How does a nanobody grip a surface where exposed backbone, aromatic rings and charged side chains lie side by side? Polar groups need partners to replace the water they lose, while nonpolar groups need a close fit. The target here is the sensory rhodopsin transducer from Flavonifractor plautii, possibly just one domain of it.

Target sequence: MGYKYKWYIPDAYLHSRGTGYFTSHEGCAFINETDRDAHVRFTFYFQDREPMTGYTSVVPARRTKHARFDLMENDKGEPVPMNVGYAVVVESDMDMPVQFSHCDTSQPELTFTTTMVPHITLDRED

Starting nanobody: QVQLQESGGGLVQPGGSLRLSCAASGSITSIALNGWYRQAPGKQREQVATITRSGGAQYADSVKGRFTISRDNAKNTVYLQMNSLKPEDTAVYYCNAPRSPDSWFGPASWGQGTQVTVSS

Folding the sequences together gives this model.
């Protein structure tokens, strides 16, 4: 397993309510400039339950990919839970730019937030 | 692009049942998640239930235990079985499928809606 690179998204949330042109959603966008496919996995962490695992995506060679958490299911067919706060650990065999975006359309004043997620190595070799 | 058509709405007494259908003109197996939403007069549209390609379901608390979402991929159809209906379930019910690959910026595909009225 060659998942050498990690990114941490410490606070995320999928709203079940959404109105208007868009429904509420969030996820990661990637760009793969290389000639090889990039393999990505996601682990979802919660305050009060065990992590949910087995979520994956592929970013094809020379392409972008939008991995929406509200559209994902894991290897057991489980969706990402709505209406509960979670953190996400993103892993890949390829170092890529990662953008996290959150769109909340549960209110007319809709909220959109986005950030570039640097990968962070939590060096514990001391 | 997927086109969606709801059916199965109607007038029903409290405690009754209805089964809504959402027929798709494209393949719904290529869409990761389908959902049912409802909108009562003067209220915001709210999510009722969602279902994944493999059948994983999530429900709003207000319908949990009374409504069941299911899909039949051979028929390109998603269903919402509504049991133990209450007056507060009165709404126009819409089915929805997110558009791919433009999921960030593209609109969801919505049906035209089907009216459900729960009244004695």
């Amino acid at each position: 397993m060659g998942y050498k690179y990690k990114w941490y998204i410490p606070d995320a949330y999928l709203h079940s309510r959404g109105t208007g042109y868009f429904t509420s959603h969030e996820g990661c966008a990637f760009i793969n400039e290389t000639d090889r496919d990039a393999h990505v996995r996601f682990t979802f962490y919660f305050q009060d339950r065990e992590p949910m695992t087995g979520y994956t995506s592929v970013v094809p060679a020379r392409r972008t990919k939008h991995a929406r958490f509200d559209l994902m299911e894991n290897d057991k067919g489980e969706p990402v839970p709505m209406n509960v706060g979670y953190a996400v650990v993103v892993e890949s065999d390829m170092d890529m730019p990662v953008q996290f975006s959150h769109c909340d359309t549960s209110q007319p004043e809709l909220t959109f937030t986005t950030t570039m997620v640097p990968h962070i190595t939590l060096d514990r070799e001391d | 692009q997927v086109q969606l058509q709801e059916s199965g709405g109607g007038l029903v007494q409290p405690g009754g049942s209805l089964r809504l259908s959402c027929a798709a003109s494209g393949s719904i197996t290529s869409i990761a998640l389908n959902g049912w939403y409802r909108q009562a007069p003067g209220k915001q549209r709210e999510q009722v239930a969602t279902i994944t390609r493999s059948g994983g379901a999530q429900y709003a608390d207000s319908v949990k235990g009374r409504f069941t979402i299911s899909r039949d991929n051979a028929k390109n159809t998603v269903y919402l079985q509504m049991n133990s209906l209450k007056p507060e379930d009165t709404a126009v019910y819409y089915c929805n499928a997110p558009r791919s690959p433009d999921s960030w910026f593209g609109p969801a595909s919505w049906g035209q809606g089907t009216q459900v009225t729960v009244s004695s």

Every structure and every effect on binding described here comes from computer prediction, not experiment. Residues are numbered sequentially along each chain, not by an antibody scheme. Mutations are always in the binder, and each candidate is built on and compared with the current lead, initially the starting nanobody.

What follows from changing arginine 53 to glutamine and tryptophan 104 to threonine? Arg53, in CDR2, grazes the target's Glu73. Trp104, in CDR3, lies against a largely strand-built patch of the target: His25, Glu26, Gly27, His66, Arg68 and Ser101.

Result: Predicted affinity holds steady, and the lead stays. Gln53 still only grazes Glu73. Thr104 covers less surface but hydrogen-bonds to the target's His25 and His66, while the binder's framework gains hydrogen bonds to target backbone. These polar contacts may offset the lost packing.

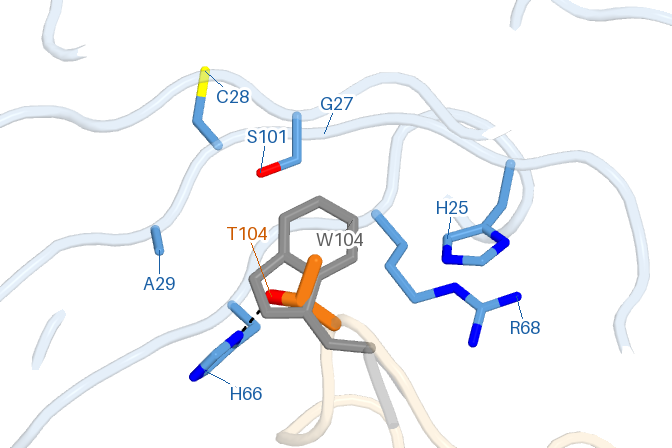
Tryptophan 104 to threonine near target His25, His66 and Arg68, with the old side chain gray, the new one orange and target residues blue, as in all close-ups. These views use one predicted model apiece and draw its polar contacts as dashes; some don't hold up in repeat predictions, and the text doesn't count them.

How does the binder respond to leucine 33 to tyrosine together with proline 98 to tyrosine? Leu33, in CDR1, lightly touches the target's helical Asp70 and Leu71, and Pro98, in CDR3, rests on that same leucine.

Result: The pair is predicted to diminish binding and is dropped. No reliable binding pose emerges, so the new contacts are unknown. Two large rings may crowd the helix, though either mutation could be responsible.

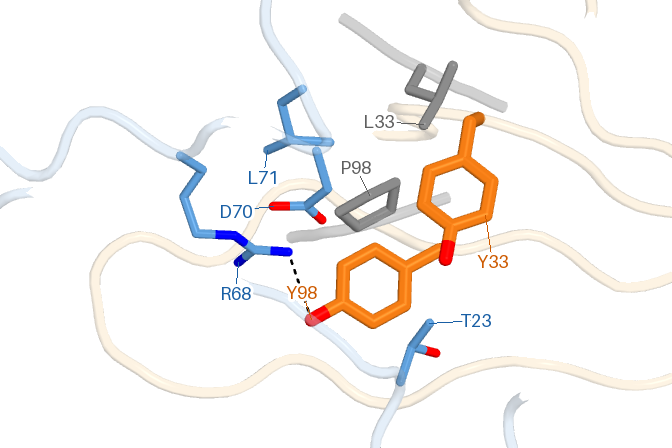
Leucine 33 to tyrosine and proline 98 to tyrosine, near target Asp70 and Leu71.

What about leucine 33 to phenylalanine, threonine 52 to histidine and proline 98 to tryptophan? Leu33 and Pro98 face the target's helix as before. Thr52, in CDR2, hydrogen-bonds to the target's Glu73 and the backbone of Gly77, and packs against Glu73 and Pro79.

Result: Predicted affinity falls, and the lead is unchanged. The complex has no dependable arrangement. Bulk beside the target's Leu71 is again a suspect, as is losing the threonine hydroxyl.

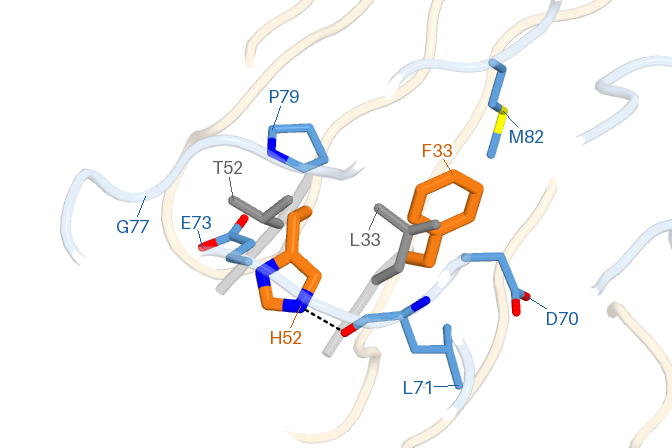
Threonine 52 to histidine and leucine 33 to phenylalanine, with target Leu71, Glu73, Gly77 and Pro79.

What is the effect of alanine 32 to tyrosine plus glycine 56 to tyrosine? Ala32, in CDR1, sits against the target's Leu71, while Gly56, in CDR2, skims its Gly77 and Pro79.

Result: These mutations are predicted to diminish binding and are set aside. The binder's placement becomes uncertain. There may be too little room for the rings, or CDR2 may need the backbone angles that glycine permits.

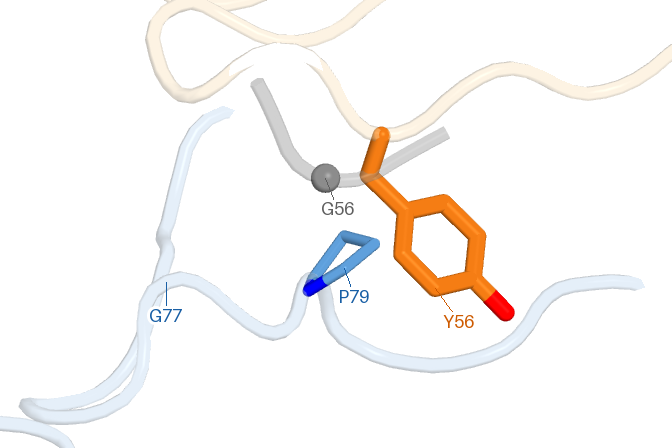
Glycine 56 to tyrosine, beside target Gly77 and Pro79.

What happens with tryptophan 104 to serine and glycine 106 to tryptophan, both in CDR3? Trp104 covers the target patch around His25 and His66, and Gly106 brushes the target's Phe22.

Result: Predicted binding is essentially level, so neither is kept. Ser104 hydrogen-bonds through its backbone to the target's His25 and His66 and packs against Arg68, while Trp106 merely brushes Phe22 and Arg68. Framework hydrogen bonds appear again, suggesting that backbone contacts can compensate for a missing ring at 104.

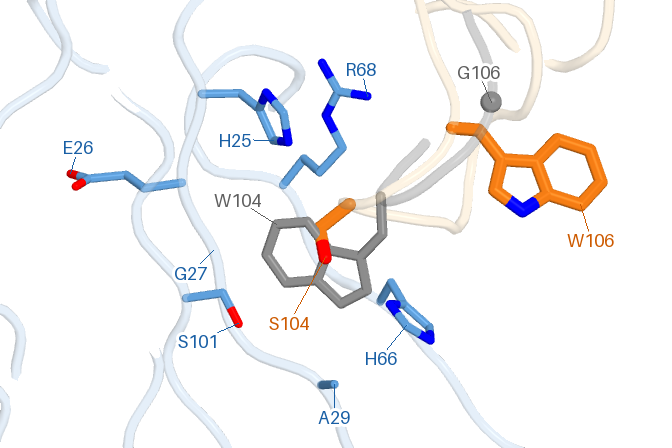
Tryptophan 104 to serine and glycine 106 to tryptophan, with target His25, His66 and Arg68.

What does serine 103 to phenylalanine do alone? This CDR3 serine hydrogen-bonds through its backbone to the target's Arg68.

Result: The prediction hardly moves, and the lead stands. Phe103 packs against the target's His66 and directs its backbone hydrogen bond there instead, while binder Arg99 gains a bond to target Tyr21. The position apparently accepts bulk without profiting from it.

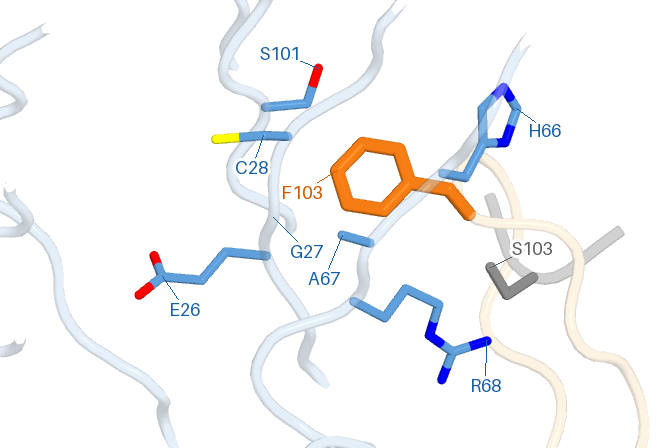
Serine 103 to phenylalanine, near target His66 and Arg68.

How do glycine 56 to leucine and serine 103 to arginine fare? Gly56 lies just within reach of the target's Gly77 and Pro79, and Ser103 has its backbone bond to the target's Arg68.

Result: Predicted affinity falls, with no trustworthy pose, and the candidate is discarded. Both replacements of Gly56 have now accompanied a decline, hinting that glycine matters there. A positive charge near the target's Arg68 could also be unfavorable.

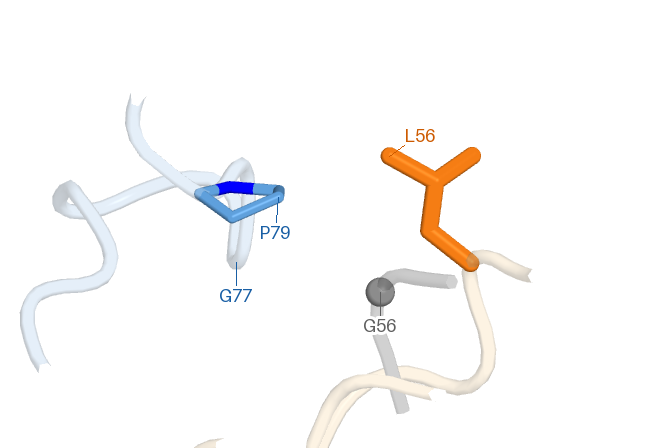
Glycine 56 to leucine, beside target Gly77 and Pro79.

What comes of arginine 53 to glycine, serine 54 to aspartate and alanine 108 to aspartate? Arg53 grazes the target's Glu73, which Ser54 of CDR2 hydrogen-bonds through both side chain and backbone. Ala108, in CDR3, has marginal contact with the target's Tyr21.

Result: The trio is predicted to diminish binding, so the lead remains. No clear pose is available to explain why. Plausibly, Asp54 replaces a hydrogen-bond donor with a charge that repels the target's Glu73, but the other mutations may contribute.

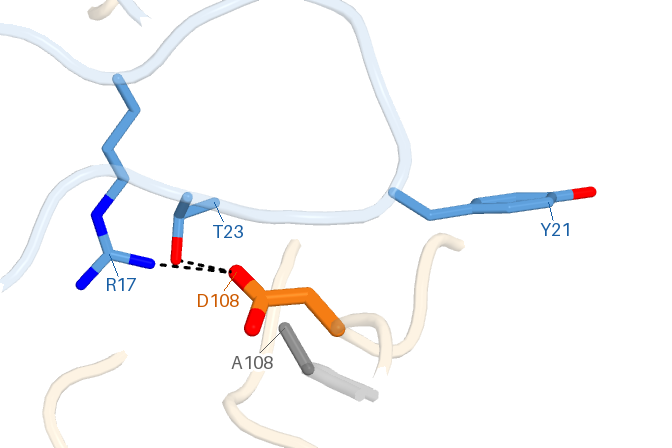
Alanine 108 to aspartate, with target Arg17, Tyr21 and Thr23.

What about alanine 108 to proline by itself? The alanine only just reaches the target's Tyr21.

Result: Predicted affinity rises sharply, and this becomes the current lead. Pro108 makes only glancing contact with the target's Tyr21, Phe22 and Thr23. In the binder's framework, Gln44 gains a hydrogen bond to the backbone of target Ser106, and Arg45 to those of Gly18 and Gly20. Similar bonds appeared earlier without benefit, so contacts alone do not explain the gain. Proline restricts backbone rotation and may hold CDR3 in a shape suited to binding.

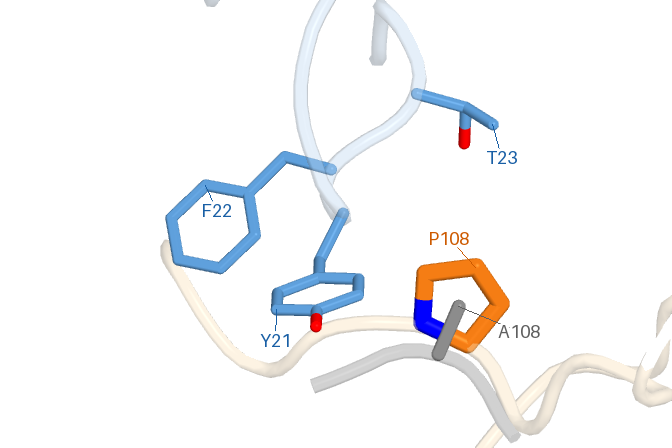
Alanine 108 to proline, beside target Tyr21, Phe22 and Thr23.

How does this lead take isoleucine 31 to alanine, tryptophan 104 to phenylalanine and phenylalanine 105 to tryptophan? Ile31, in CDR1, has no consistent target contact. Trp104 now bonds through its backbone to the target's His25 and packs against Ala29, His66 and Phe112. Its neighbor Phe105 rests on the target's Phe22 and Phe112.

Result: Predicted affinity falls, and none of the three is kept. Phe104 retains the backbone bond and packs broadly, Trp105 keeps only Phe112, and Ala31 makes no steady contact. Binder Arg45 loses two hydrogen bonds, and Asn34 replaces Leu33 against target Leu71. The loops may have shifted, but no single mutation can be blamed.

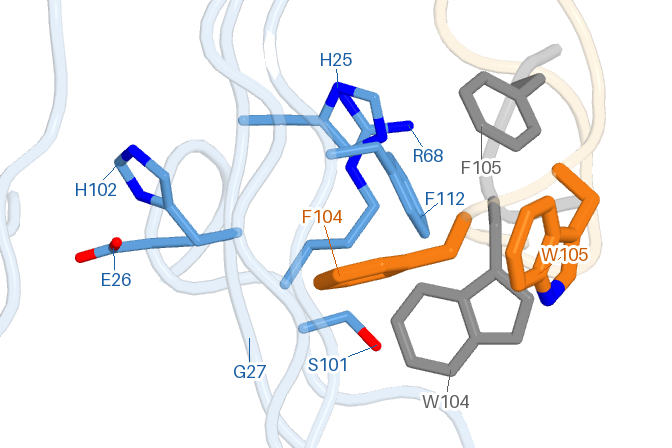
Tryptophan 104 to phenylalanine and phenylalanine 105 to tryptophan, with target His25, Arg68, Ser101 and Phe112.

What follows from proline 101 to valine and glycine 106 to threonine, both in CDR3? In the current lead, Pro101 makes a backbone hydrogen bond to the target's His66, and Gly106 skims the target's Arg68.

Result: The pair is predicted to boost binding and joins Pro108 in the lead. Val101 packs against the target's Leu71, and Thr106 lightly touches Phe22. Binder Asp102 takes over the backbone bond to His66 and Trp104 adds packing on target His25 and Glu26, although Ser54 loses its backbone bond to Glu73. The nonpolar match of valine with leucine is a plausible benefit, but neither mutation is tested alone.

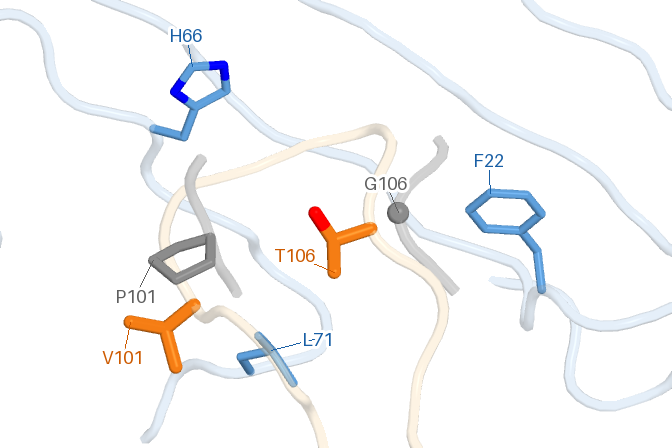
Proline 101 to valine and glycine 106 to threonine, with target Phe22, His66 and Leu71.

What do proline 98 to asparagine, serine 103 to aspartate and tryptophan 104 to phenylalanine do together? Pro98 rests on the target's Leu71, and Ser103 bonds through its backbone to Arg68. Trp104 spans the target's strand patch, hydrogen-bonding to His25 and His66.

Result: Predicted affinity rises, and all three are carried forward. Asn98 keeps the Leu71 contact, Phe104 retains the His25 bond and most of the packing, and binder Ser54 regains its backbone bond to Glu73. Asp103 only grazes the target's His66 and Arg68, but its negative charge may suit the nearby arginine. The credit is shared, especially since Phe104 also appeared in a candidate that declined.

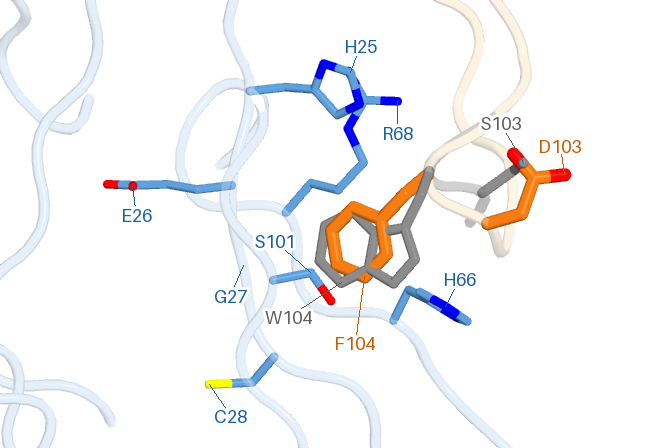
Tryptophan 104 to phenylalanine and serine 103 to aspartate, with target His25, His66, Arg68 and Ser101.

What about arginine 53 to lysine with phenylalanine 105 to tryptophan? Arg53 still grazes the target's Glu73, and Phe105 now makes only slight contact with the target's Phe22.

Result: Predicted binding is about the same, leaving the lead in place. Lys53 preserves the charge and the faint contact, while Trp105 packs against the target's Phe112. Both exchanges are conservative, which probably explains the tolerance.

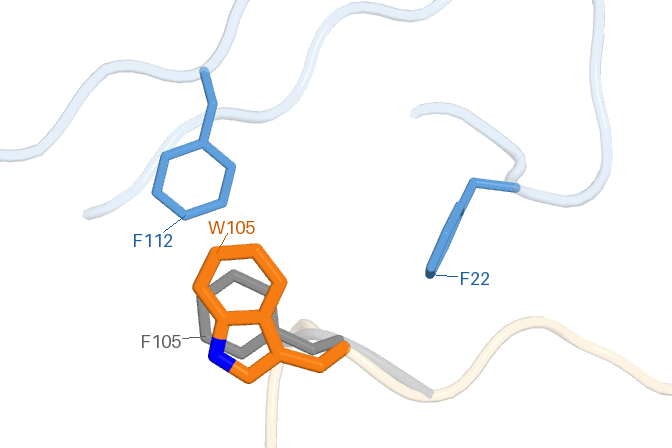
Phenylalanine 105 to tryptophan, near target Phe22 and Phe112.

How do glutamine 58 to isoleucine, phenylalanine 104 to valine and proline 107 to lysine fare? Gln58, in CDR2, hydrogen-bonds to the backbone of the target's Val80 and Met82 and packs against Pro79, Pro81 and Met82. Phe104 covers the strand patch, and Pro107, in CDR3, lies against the target's Tyr21 and Phe22.

Result: Predicted affinity falls steeply, and the candidate is dropped. Ile58 cannot form side-chain hydrogen bonds and keeps only Pro79. Val104 retains the His25 bond but covers less surface, and binder Arg45 loses its bond to target Phe22. Lys107 keeps both aromatic contacts, though without proline's rigidity. Small residues at 104 were tolerated earlier, so losing Gln58 is a likely, but unproven, cause.

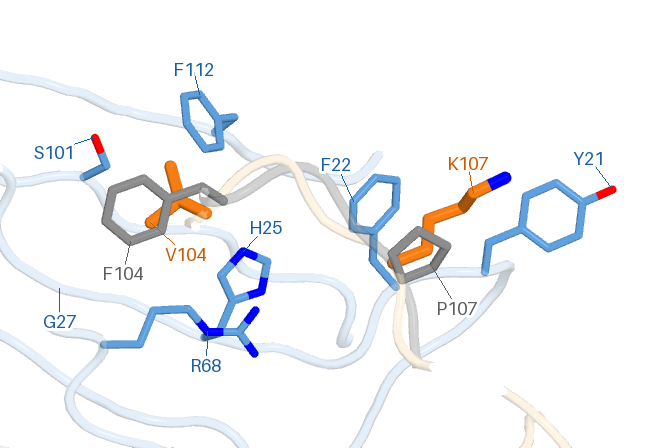
Phenylalanine 104 to valine and proline 107 to lysine, with target Tyr21, Phe22, His25 and Phe112.

What happens when isoleucine 31 to alanine is paired with arginine 53 to lysine? Ile31 makes no lasting target contact, and Arg53 sits at the edge of the target's Glu73.

Result: The pair is predicted to diminish binding and is not adopted. Contacts are unchanged and offer no explanation. Lys53 was tolerated before, whereas both candidates with Ala31 decline, so Ile31 may support the shape of CDR1.

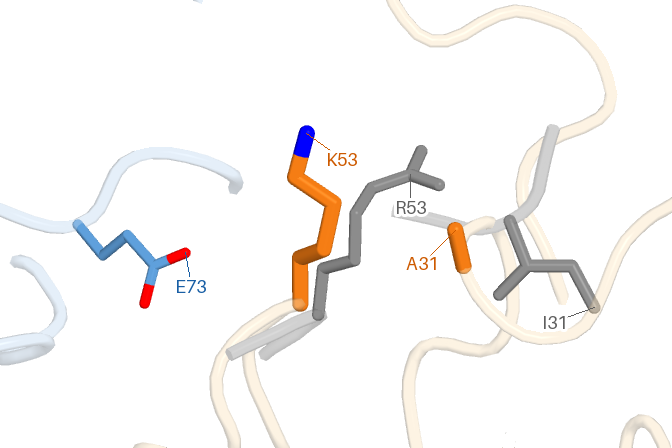
Arginine 53 to lysine and isoleucine 31 to alanine, with target Glu73.

The best design overall carries Asn98, Val101, Asp103, Phe104, Thr106 and Pro108, all in CDR3. It is predicted to bind far better than the starting nanobody, with a convincingly modelled interface.

Final nanobody: QVQLQESGGGLVQPGGSLRLSCAASGSITSIALNGWYRQAPGKQREQVATITRSGGAQYADSVKGRFTISRDNAKNTVYLQMNSLKPEDTAVYYCNANRSVDDFFTPPSWGQGTQVTVSS

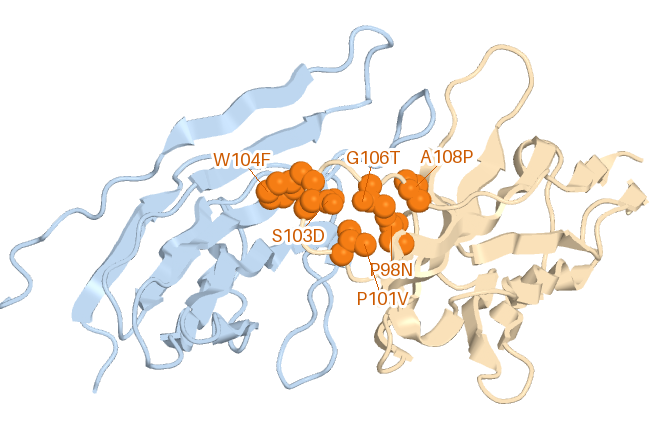
The final complex, with the target pale blue, the binder pale orange and side chains that differ from the start as orange spheres.

What, then, does this target want? The predictions favor a CDR3 with proline at 108, the only mutation to improve predicted affinity on its own, beside Pro107, which packs on the target's Tyr21 and Phe22. Binder Asp102 and Phe104 use their backbones to hydrogen-bond to the target's His66 and His25. The best design has an aromatic ring at 104, though smaller polar residues there were tolerated. Around the target's Leu71, the predictions favor modest side chains such as Leu33, Asn98 and Val101.

In CDR2, they favor keeping hydrogen-bond donors: Thr52 and Ser54 for the target's Glu73, and Gln58 for the backbone of Val80 and Met82. The framework carries part of the interface too. Binder Gln44, Arg45, Gln47 and Trp110 bond to target backbone, and Glu46 forms a salt bridge with the target's Arg17.

The predictions argue against large rings at binder positions 32, 33 and 98, replacing Gly56, an acid at 54, a nonpolar residue at 58 and trimming Ile31. Each of these warnings rests on combined mutations, so all are provisional.